Designing a minibinder for a Bacteroidota acetyltransferase

The target is a GNAT family acetyltransferase from Bacteroidota.

Target sequence: MENIHFKIAETAQDFEDGKKLFEEYAASLYFDLGFQGFKNELAAISLQYQPPEGALLICIYNKEAVGCAGIRKLSENTAELKRLYVKPAFRRLKIGKELLALAIDTAKKLHYQYIRLDTVPGQEKAQELYHHLGFYTIDAYRHNPIAGTIYMEKKLID

Starting binder: SAHERRRRNLIEDAINEIRQYASDLRKAGSPEQRRLIASEEIFDDLVKRLAGILEALEEEIEKEQ

Predicted structure:
């Protein structure tokens, strides 16, 4: 009996769950997220990831938050996807693909025309998923000191 | 060019850092949340990141000479 469901963070507990998942995401990287203002992002998670500009998606498995994806405003018509993460023990359940699909749908409902992301070497499974869902490679739209960073975009308007 | 794009991206990063911080302060819904966002720790981190962006910008300008 699988008890998997997805929600948009609304309560203080939802955002605390999100902070823990963001910290696990950061700990899984071979580099520090300081250049992206991660400390402030954690402190202001409920402000940066709330409608109408953003959202935080949480996956719940048996009452445990096991995955997340964040949507933030990048510009007036473009959202950014941040912090797509699923706990290692739950990766065989296709939660990452579902979180990404829901993030795309959420960005559409927030009226963005585009959604963008950057991805670094070592995230090849995520990169394959992005390509499968119609993301295409674009020129860098921000500074990222991590060598080999790839920038991708998807059109949200048909 | 790559140098022009990198310089533009660094300028946009600085603008976005400031814009995000201002937005967080404006959206803070309680005195406690506002104090957290305005805390010395968060502000010093922002200043450090902006200084790093400015250093990278100076390096890009020097490379163009």
């Amino acid at each position: 009996m699988e008890n998997i469901h997805f929600k948009i963070a609304e309560t203080a507990q939802d955002f605390e769950d999100g902070k823990k998942l963001f910290e696990e995401y950061a700990a899984s990287l071979y580099f520090d997220l300081g250049f992206q203002g991660f400390k402030n992002e954690l402190a202001a998670i409920s402000l940066q990831y709330q409608p109408p500009e953003g959202a935080l998606l949480i996956c719940i498995y048996n009452k445990e938050a096991v995955g997340c994806a964040g949507i933030r405003k990048l510009s007036e018509n473009t959202a950014e996807l941040k912090r797509l993460y699923v706990k290692p023990a739950f990766r065989r359940l296709k939660i990452g693909k579902e979180l990404l699909a829901l993030a795309i749908d959420t960005a559409k409902k927030l009226h963005y025309q585009y959604i963008r992301l950057d991805t670094v070497p070592g995230q090849e499974k995520a990169q394959e998923l992005y390509h499968h869902l119609g993301f295409y490679t674009i020129d860098a739209y921000r500074h990222n000191p991590i060598a080999g960073t790839i920038y991708m975009e998807k059109k949200l308007i048909d | 060019s790559a140098h022009e794009r990198r310089r533009r991206n660094l300028i946009e990063d600085a603008i976005n850092e400031i814009r995000q911080y201002a937005s967080d302060l404006r959206k803070a819904g309680s005195p406690e949340q506002r104090r957290l966002i305005a805390s010395e720790e968060i502000f010093d981190d922002l200043v450090k990141r902006l200084a790093g962006i400015l250093e990278a910008l100076e390096e890009e300008i020097e490379k163009e000479q």

Every structure and outcome here is computed, with a prediction model's score, rather than an experiment, deciding each comparison.

What does L36E do in the binder's second helix? Predicted affinity is higher, and this variant becomes the reference, the best design so far. Glu36 rests against the target's Ala43, as leucine did. Elsewhere, binder Gln33 gains a hydrogen bond to the Ala43 backbone, and binder Arg49 and Ile53 reach the target's Gln36 and His143, while some packing by the first helix is lost. The benefit may come from this resettling of the binder.

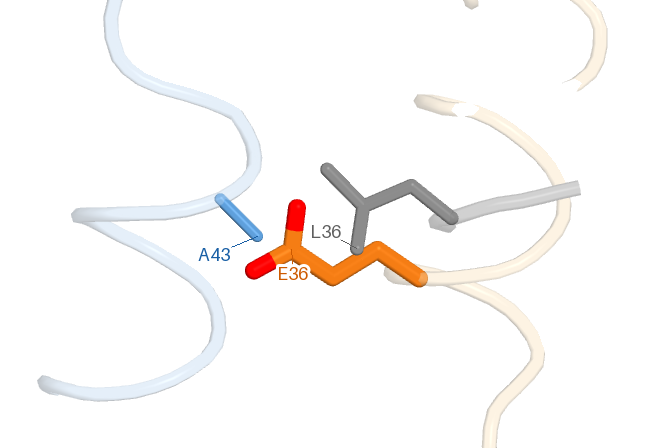
L36E beside target Ala43, with the old side chain gray, the new one orange and target residues blue. Only one of the repeated predictions is pictured each time, with dashes for its possible hydrogen bonds; the text follows the consensus of the predictions, so the two can differ.

How does Q33Y fare in the same helix? Computed binding goes down sharply. Like glutamine, Tyr33 hydrogen-bonds to the target's Ser46 and Ala43 backbone and lies against Leu47, so the local contacts do not explain the drop. Farther away, the first helix recovers its packing, while the third loses touch with the target's Gln36 and His143.

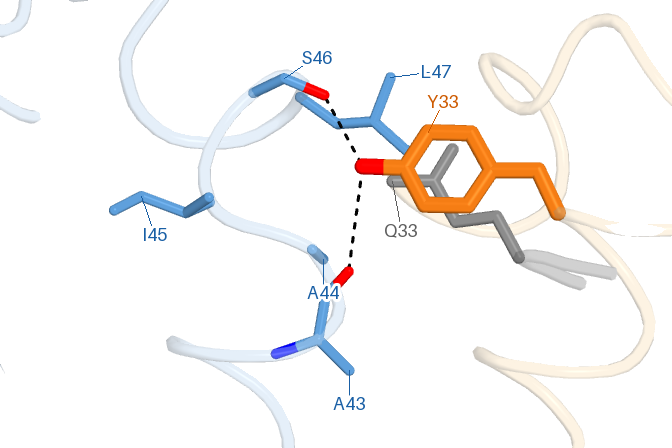
Q33Y with target residues Ala43 through Leu47.

What about A56P, in the third helix? The predicted effect is negative. Ala56 lay against the target's His143, whereas proline keeps no steady contact. The Gln33 bond to the target's Ala43 also goes, as does binder Ile42's packing against Lys39. Proline cannot donate a backbone hydrogen bond, so it may distort the helix.

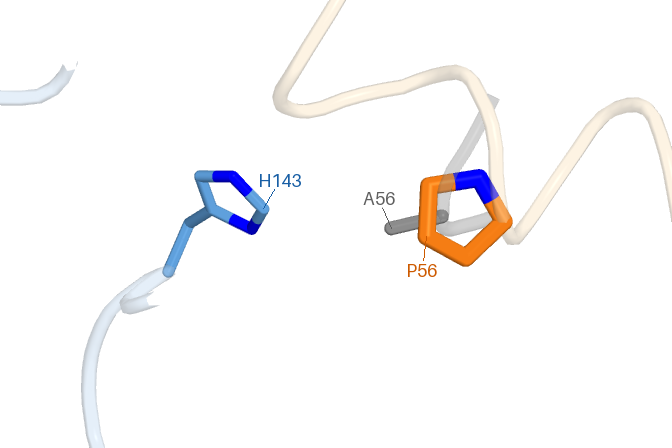
A56P near target His143.

And G52A, one turn earlier? Predicted affinity is essentially unchanged, so the reference stays. Glycine and alanine both only graze the target's His143, and the added methyl group apparently finds little to do.

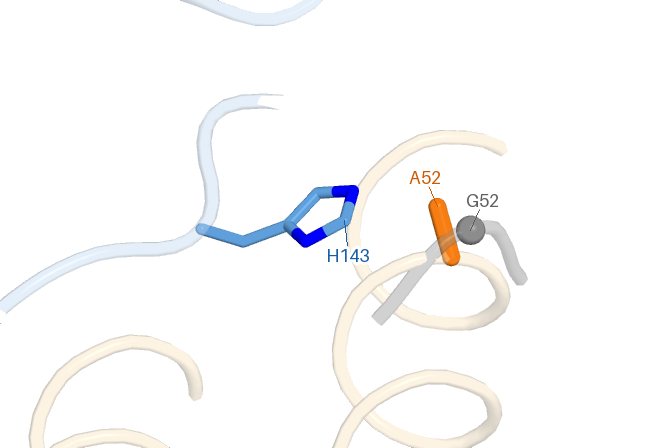
G52A near target His143.

What happens with I37F, in the second helix? It is far inferior by the score. Ile37 sat against the target's Ala44, but with phenylalanine the model cannot place the binder reliably. The ring may be too large for this spot, though there is no trustworthy structure to show it.

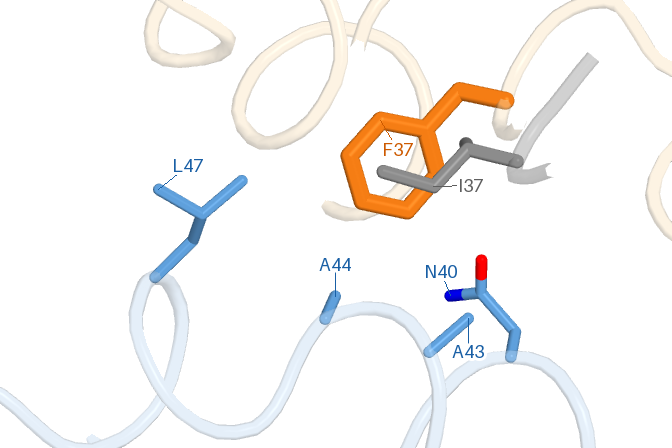
I37F with target Asn40, Ala43, Ala44 and Leu47.

Where does R49N take the third helix? Computed binding goes up, making this the new reference. Arginine stretched along the target's Phe35, Gln36 and Gly37. Asparagine keeps the Phe35 contact and adds a hydrogen bond to the Gly34 backbone, which suggests that a short amide suits this loop better than a long, charged chain. The gain comes even though binder Lys27 loses its salt bridge to the target's Glu53.

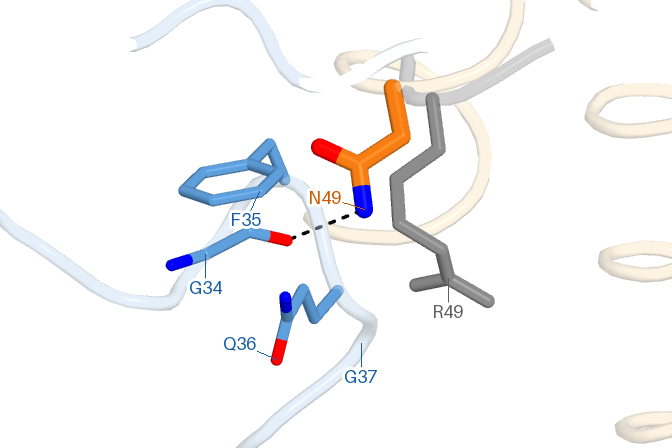
R49N with target Gly34, Phe35, Gln36 and Gly37.

What does I37L do, swapping one isomer for another? Predicted affinity is much lower. Leucine touches the target's Ala43 as well as Ala44, but binder Gln33 loses its bond to the Ala43 backbone. Since phenylalanine also fared poorly, the position seems to depend on isoleucine's particular shape, beyond simply being hydrophobic.

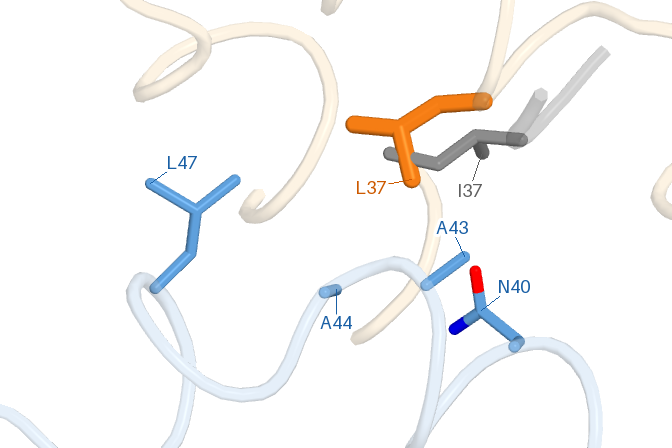
I37L with target Asn40, Ala43, Ala44 and Leu47.

How does the pair D13M+Q33K, in the first and second helices, compare? The predicted effect is strongly negative. Met13 spreads along the target from Ala140 to His143 but gives up aspartate's hydrogen bond to the His143 backbone, and binder Leu10 loses contact with that histidine. Lys33 keeps the bond to the target's Ala43 while losing Ser46 and Leu47. Either replacement, or both, could be responsible.

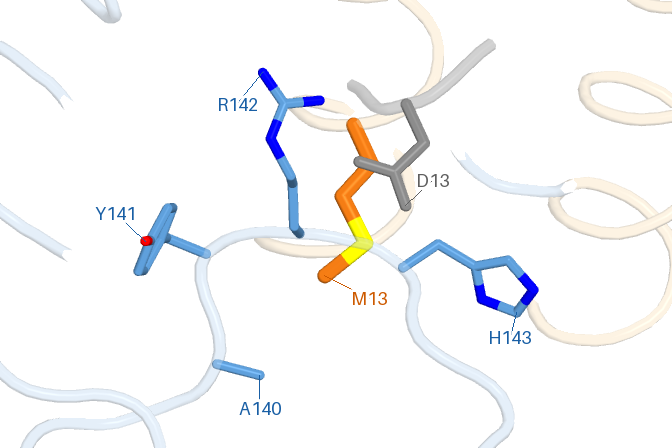
D13M with target Ala140, Tyr141, Arg142 and His143.

What follows from I42E, in the third helix? Computed binding falls steeply. Isoleucine nestled against the target's Lys39 and Asn40, and with glutamate no dependable complex emerges. Despite the nearby lysine, a charge is probably a poor substitute for that nonpolar packing.

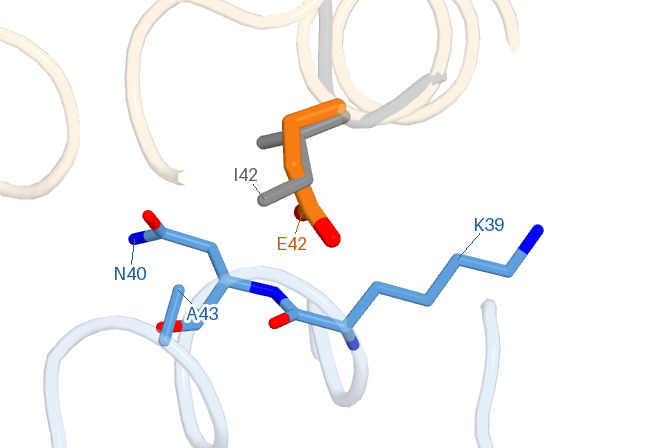
I42E, with the variant laid onto the earlier design's pose, beside target Lys39, Asn40 and Ala43.

And I42F at the same position? This variant is also far inferior by the score. Phe42 leaves the target's Lys39 for Ala43 and Ala44, while still touching Asn40 and forming a backbone hydrogen bond with it. Meanwhile, binder Asp24 loses its bond to Asn40 and Gln33 its bond to Ala43. Together, the two replacements suggest that this site needs a nonpolar side chain of modest size.

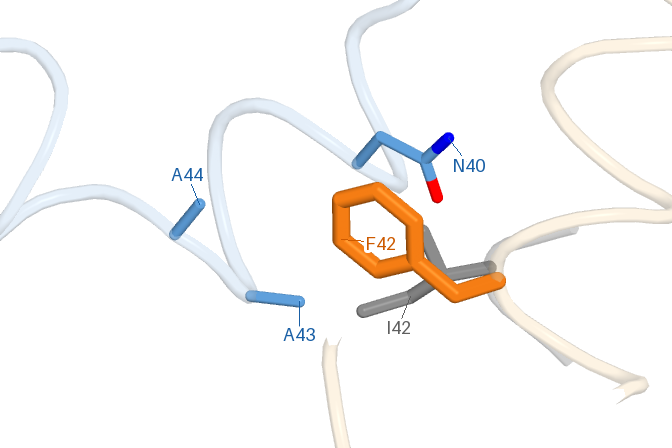
I42F, with the old binder laid onto the new pose, beside target Asn40, Ala43 and Ala44.

What comes of D24E+D45N, in the first and third helices? Predicted affinity is far lower, and the binder's placement becomes uncertain. In the reference, Asp24 hydrogen-bonds to the target's Asn40 and Gln48, and Asp45 forms a salt bridge with Lys39. Lengthening the first could upset its bonding geometry, and neutralizing the second removes a charge pair, but their effects cannot be separated.

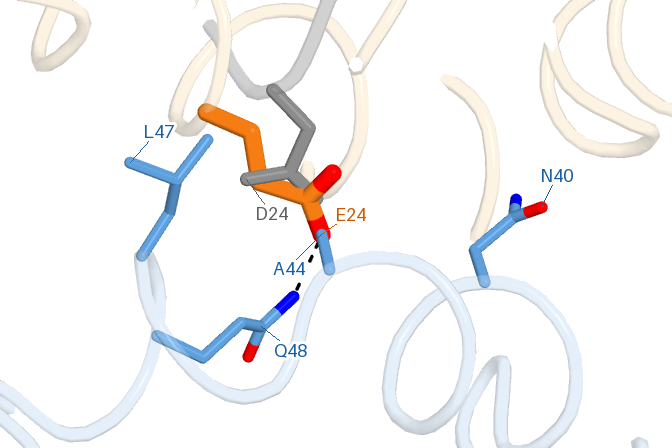
D24E with target Asn40, Ala44, Leu47 and Gln48.

How does D13T play out in the first helix? The predicted effect is positive, and the reference now carries Thr13. Threonine keeps the packing against the target's His143 and the hydrogen bond to its backbone, while letting go of Arg142. A small, neutral hydroxyl side chain may make that bond with a lower cost for shedding water than aspartate pays.

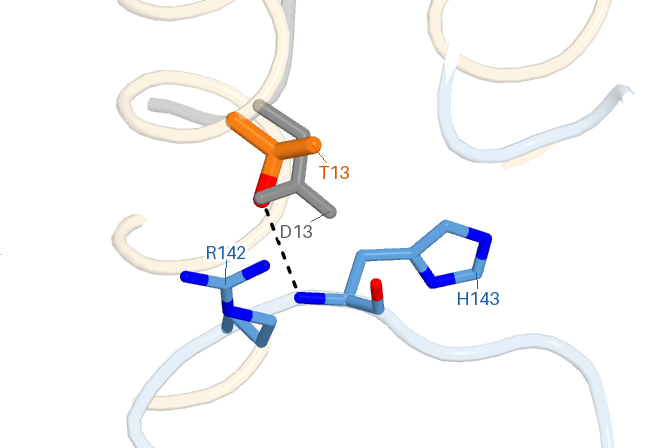
D13T with target Arg142 and His143.

What about L10F, a turn earlier? Computed binding goes down a long way. Both side chains lie against the target's His143, and the only other change is a new touch between binder Ile37 and target Ala43. The contacts leave this result unexplained.

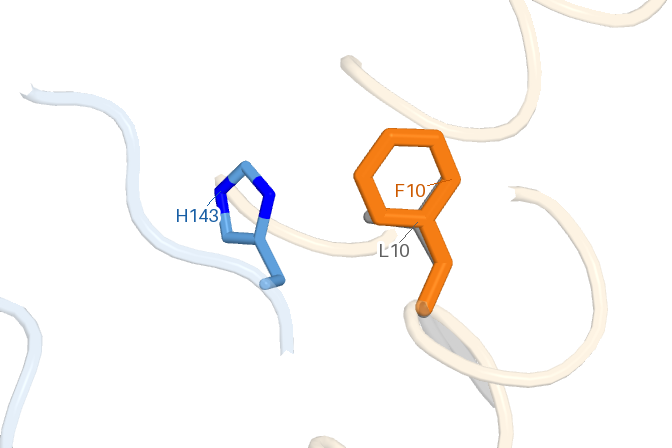
L10F beside target His143.

What does A28V do in the loop after the first helix? Predicted affinity is much lower. Alanine and valine each only brush the target's Leu47, yet binder Arg5 loses its packing against Asp139 and binder Asp45 its salt bridge to Lys39. The branched side chain may alter the loop and, through it, how the helices sit.

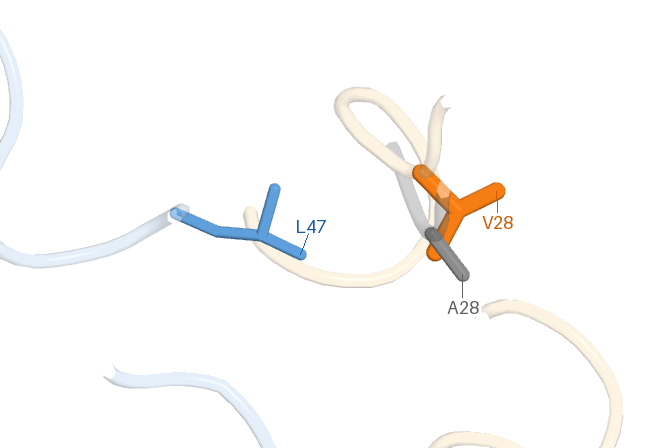
A28V near target Leu47.

How does E41H fare in the third helix? It is inferior by the score. Glu41 lay along the target's Lys39 and formed a salt bridge with it, whereas histidine hardly reaches it. Binder Asp45 moves against the lysine, but that apparently does not make up for the lost charge pair.

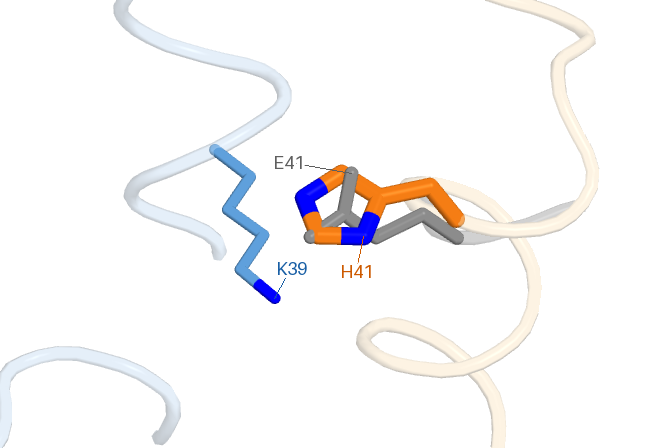
E41H beside target Lys39.

What results from D45E+G52D, both in the third helix? Computed binding goes up, and both replacements enter the reference. Asp45 had a salt bridge to the target's Lys39. The longer Glu45 instead lies against Gly37 and Lys39 and hydrogen-bonds to the backbone of Phe38, Lys39 and Asn40, where a target helix begins. Exposed backbone NH groups at such a site suit a carboxylate. Position 52 has no lasting target contact before or after, so Glu45 is the more visible explanation, but neither replacement is tested alone.

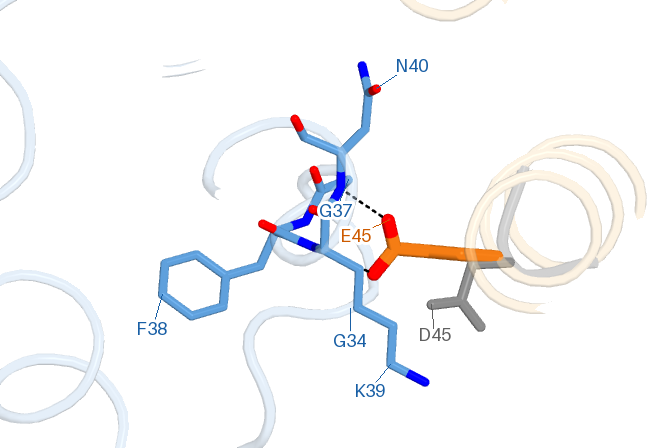
D45E with target Gly34, Gly37, Phe38, Lys39 and Asn40.

What happens with E17N+E45D, in the first and third helices? The predicted effect is negative. Back at aspartate, position 45 still touches the target's Lys39 but loses the backbone hydrogen bonds. Glu17 skimmed the target's Phe35, Gln36 and Gly37, while Asn17 skims only Phe35. The result fits the idea that glutamate's reach matters at position 45, although E17N may share the blame.

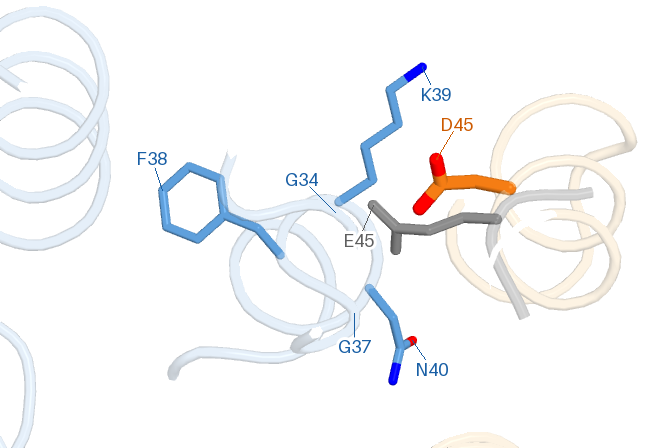
E45D with target Gly34, Gly37, Phe38, Lys39 and Asn40.

The best design overall is therefore D13T+L36E+D45E+R49N+G52D. Its predicted affinity is far higher than that of the starting binder, and its interface is modelled with confidence.

Final binder: SAHERRRRNLIETAINEIRQYASDLRKAGSPEQRREIASEEIFDELVKNLADILEALEEEIEKEQ

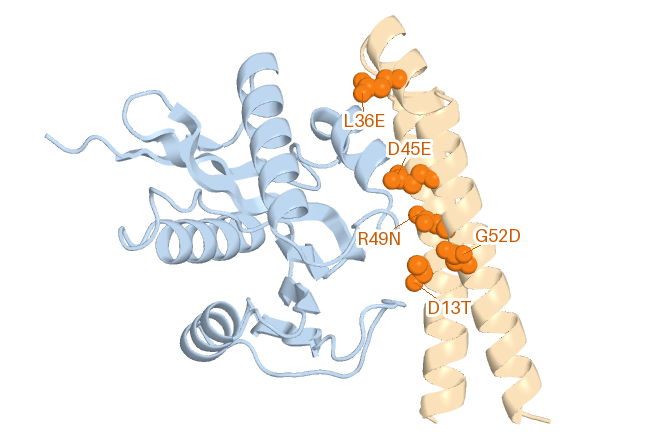
The whole final complex, with the target pale blue, the binder pale orange and the side chains that differ from the start as orange spheres.

So what does this target want from a binder? Around the target's Gly34 to Asn40, the predictions favor a short amide at binder position 49, a carboxylate at 41 to pair with Lys39, and isoleucine at 42. They also appear to favor glutamate at 45, long enough to reach the backbone.

Along the target helix carrying Ala43 to Gln48, the favored design keeps Asp24 and Gln33 as hydrogen-bonding partners, with Gln20, Lys27 and Glu36 lying against the surface. Isoleucine is preferred at 37, even though it has no steady contact in the final model. At the target's Asp139 to His143 loop, binder Arg5 supplies a salt bridge, Leu10 provides packing, and Asn9 and Thr13 bond to the backbone.

The predictions argue against aromatic rings at binder positions 10, 33, 37 and 42, leucine at 37, glutamate at 42, histidine at 41, valine at 28 and proline at 56. On this surface they tend to reward polar side chains that reach the target's backbone, while added bulk or extra contact alone brings no predicted gain.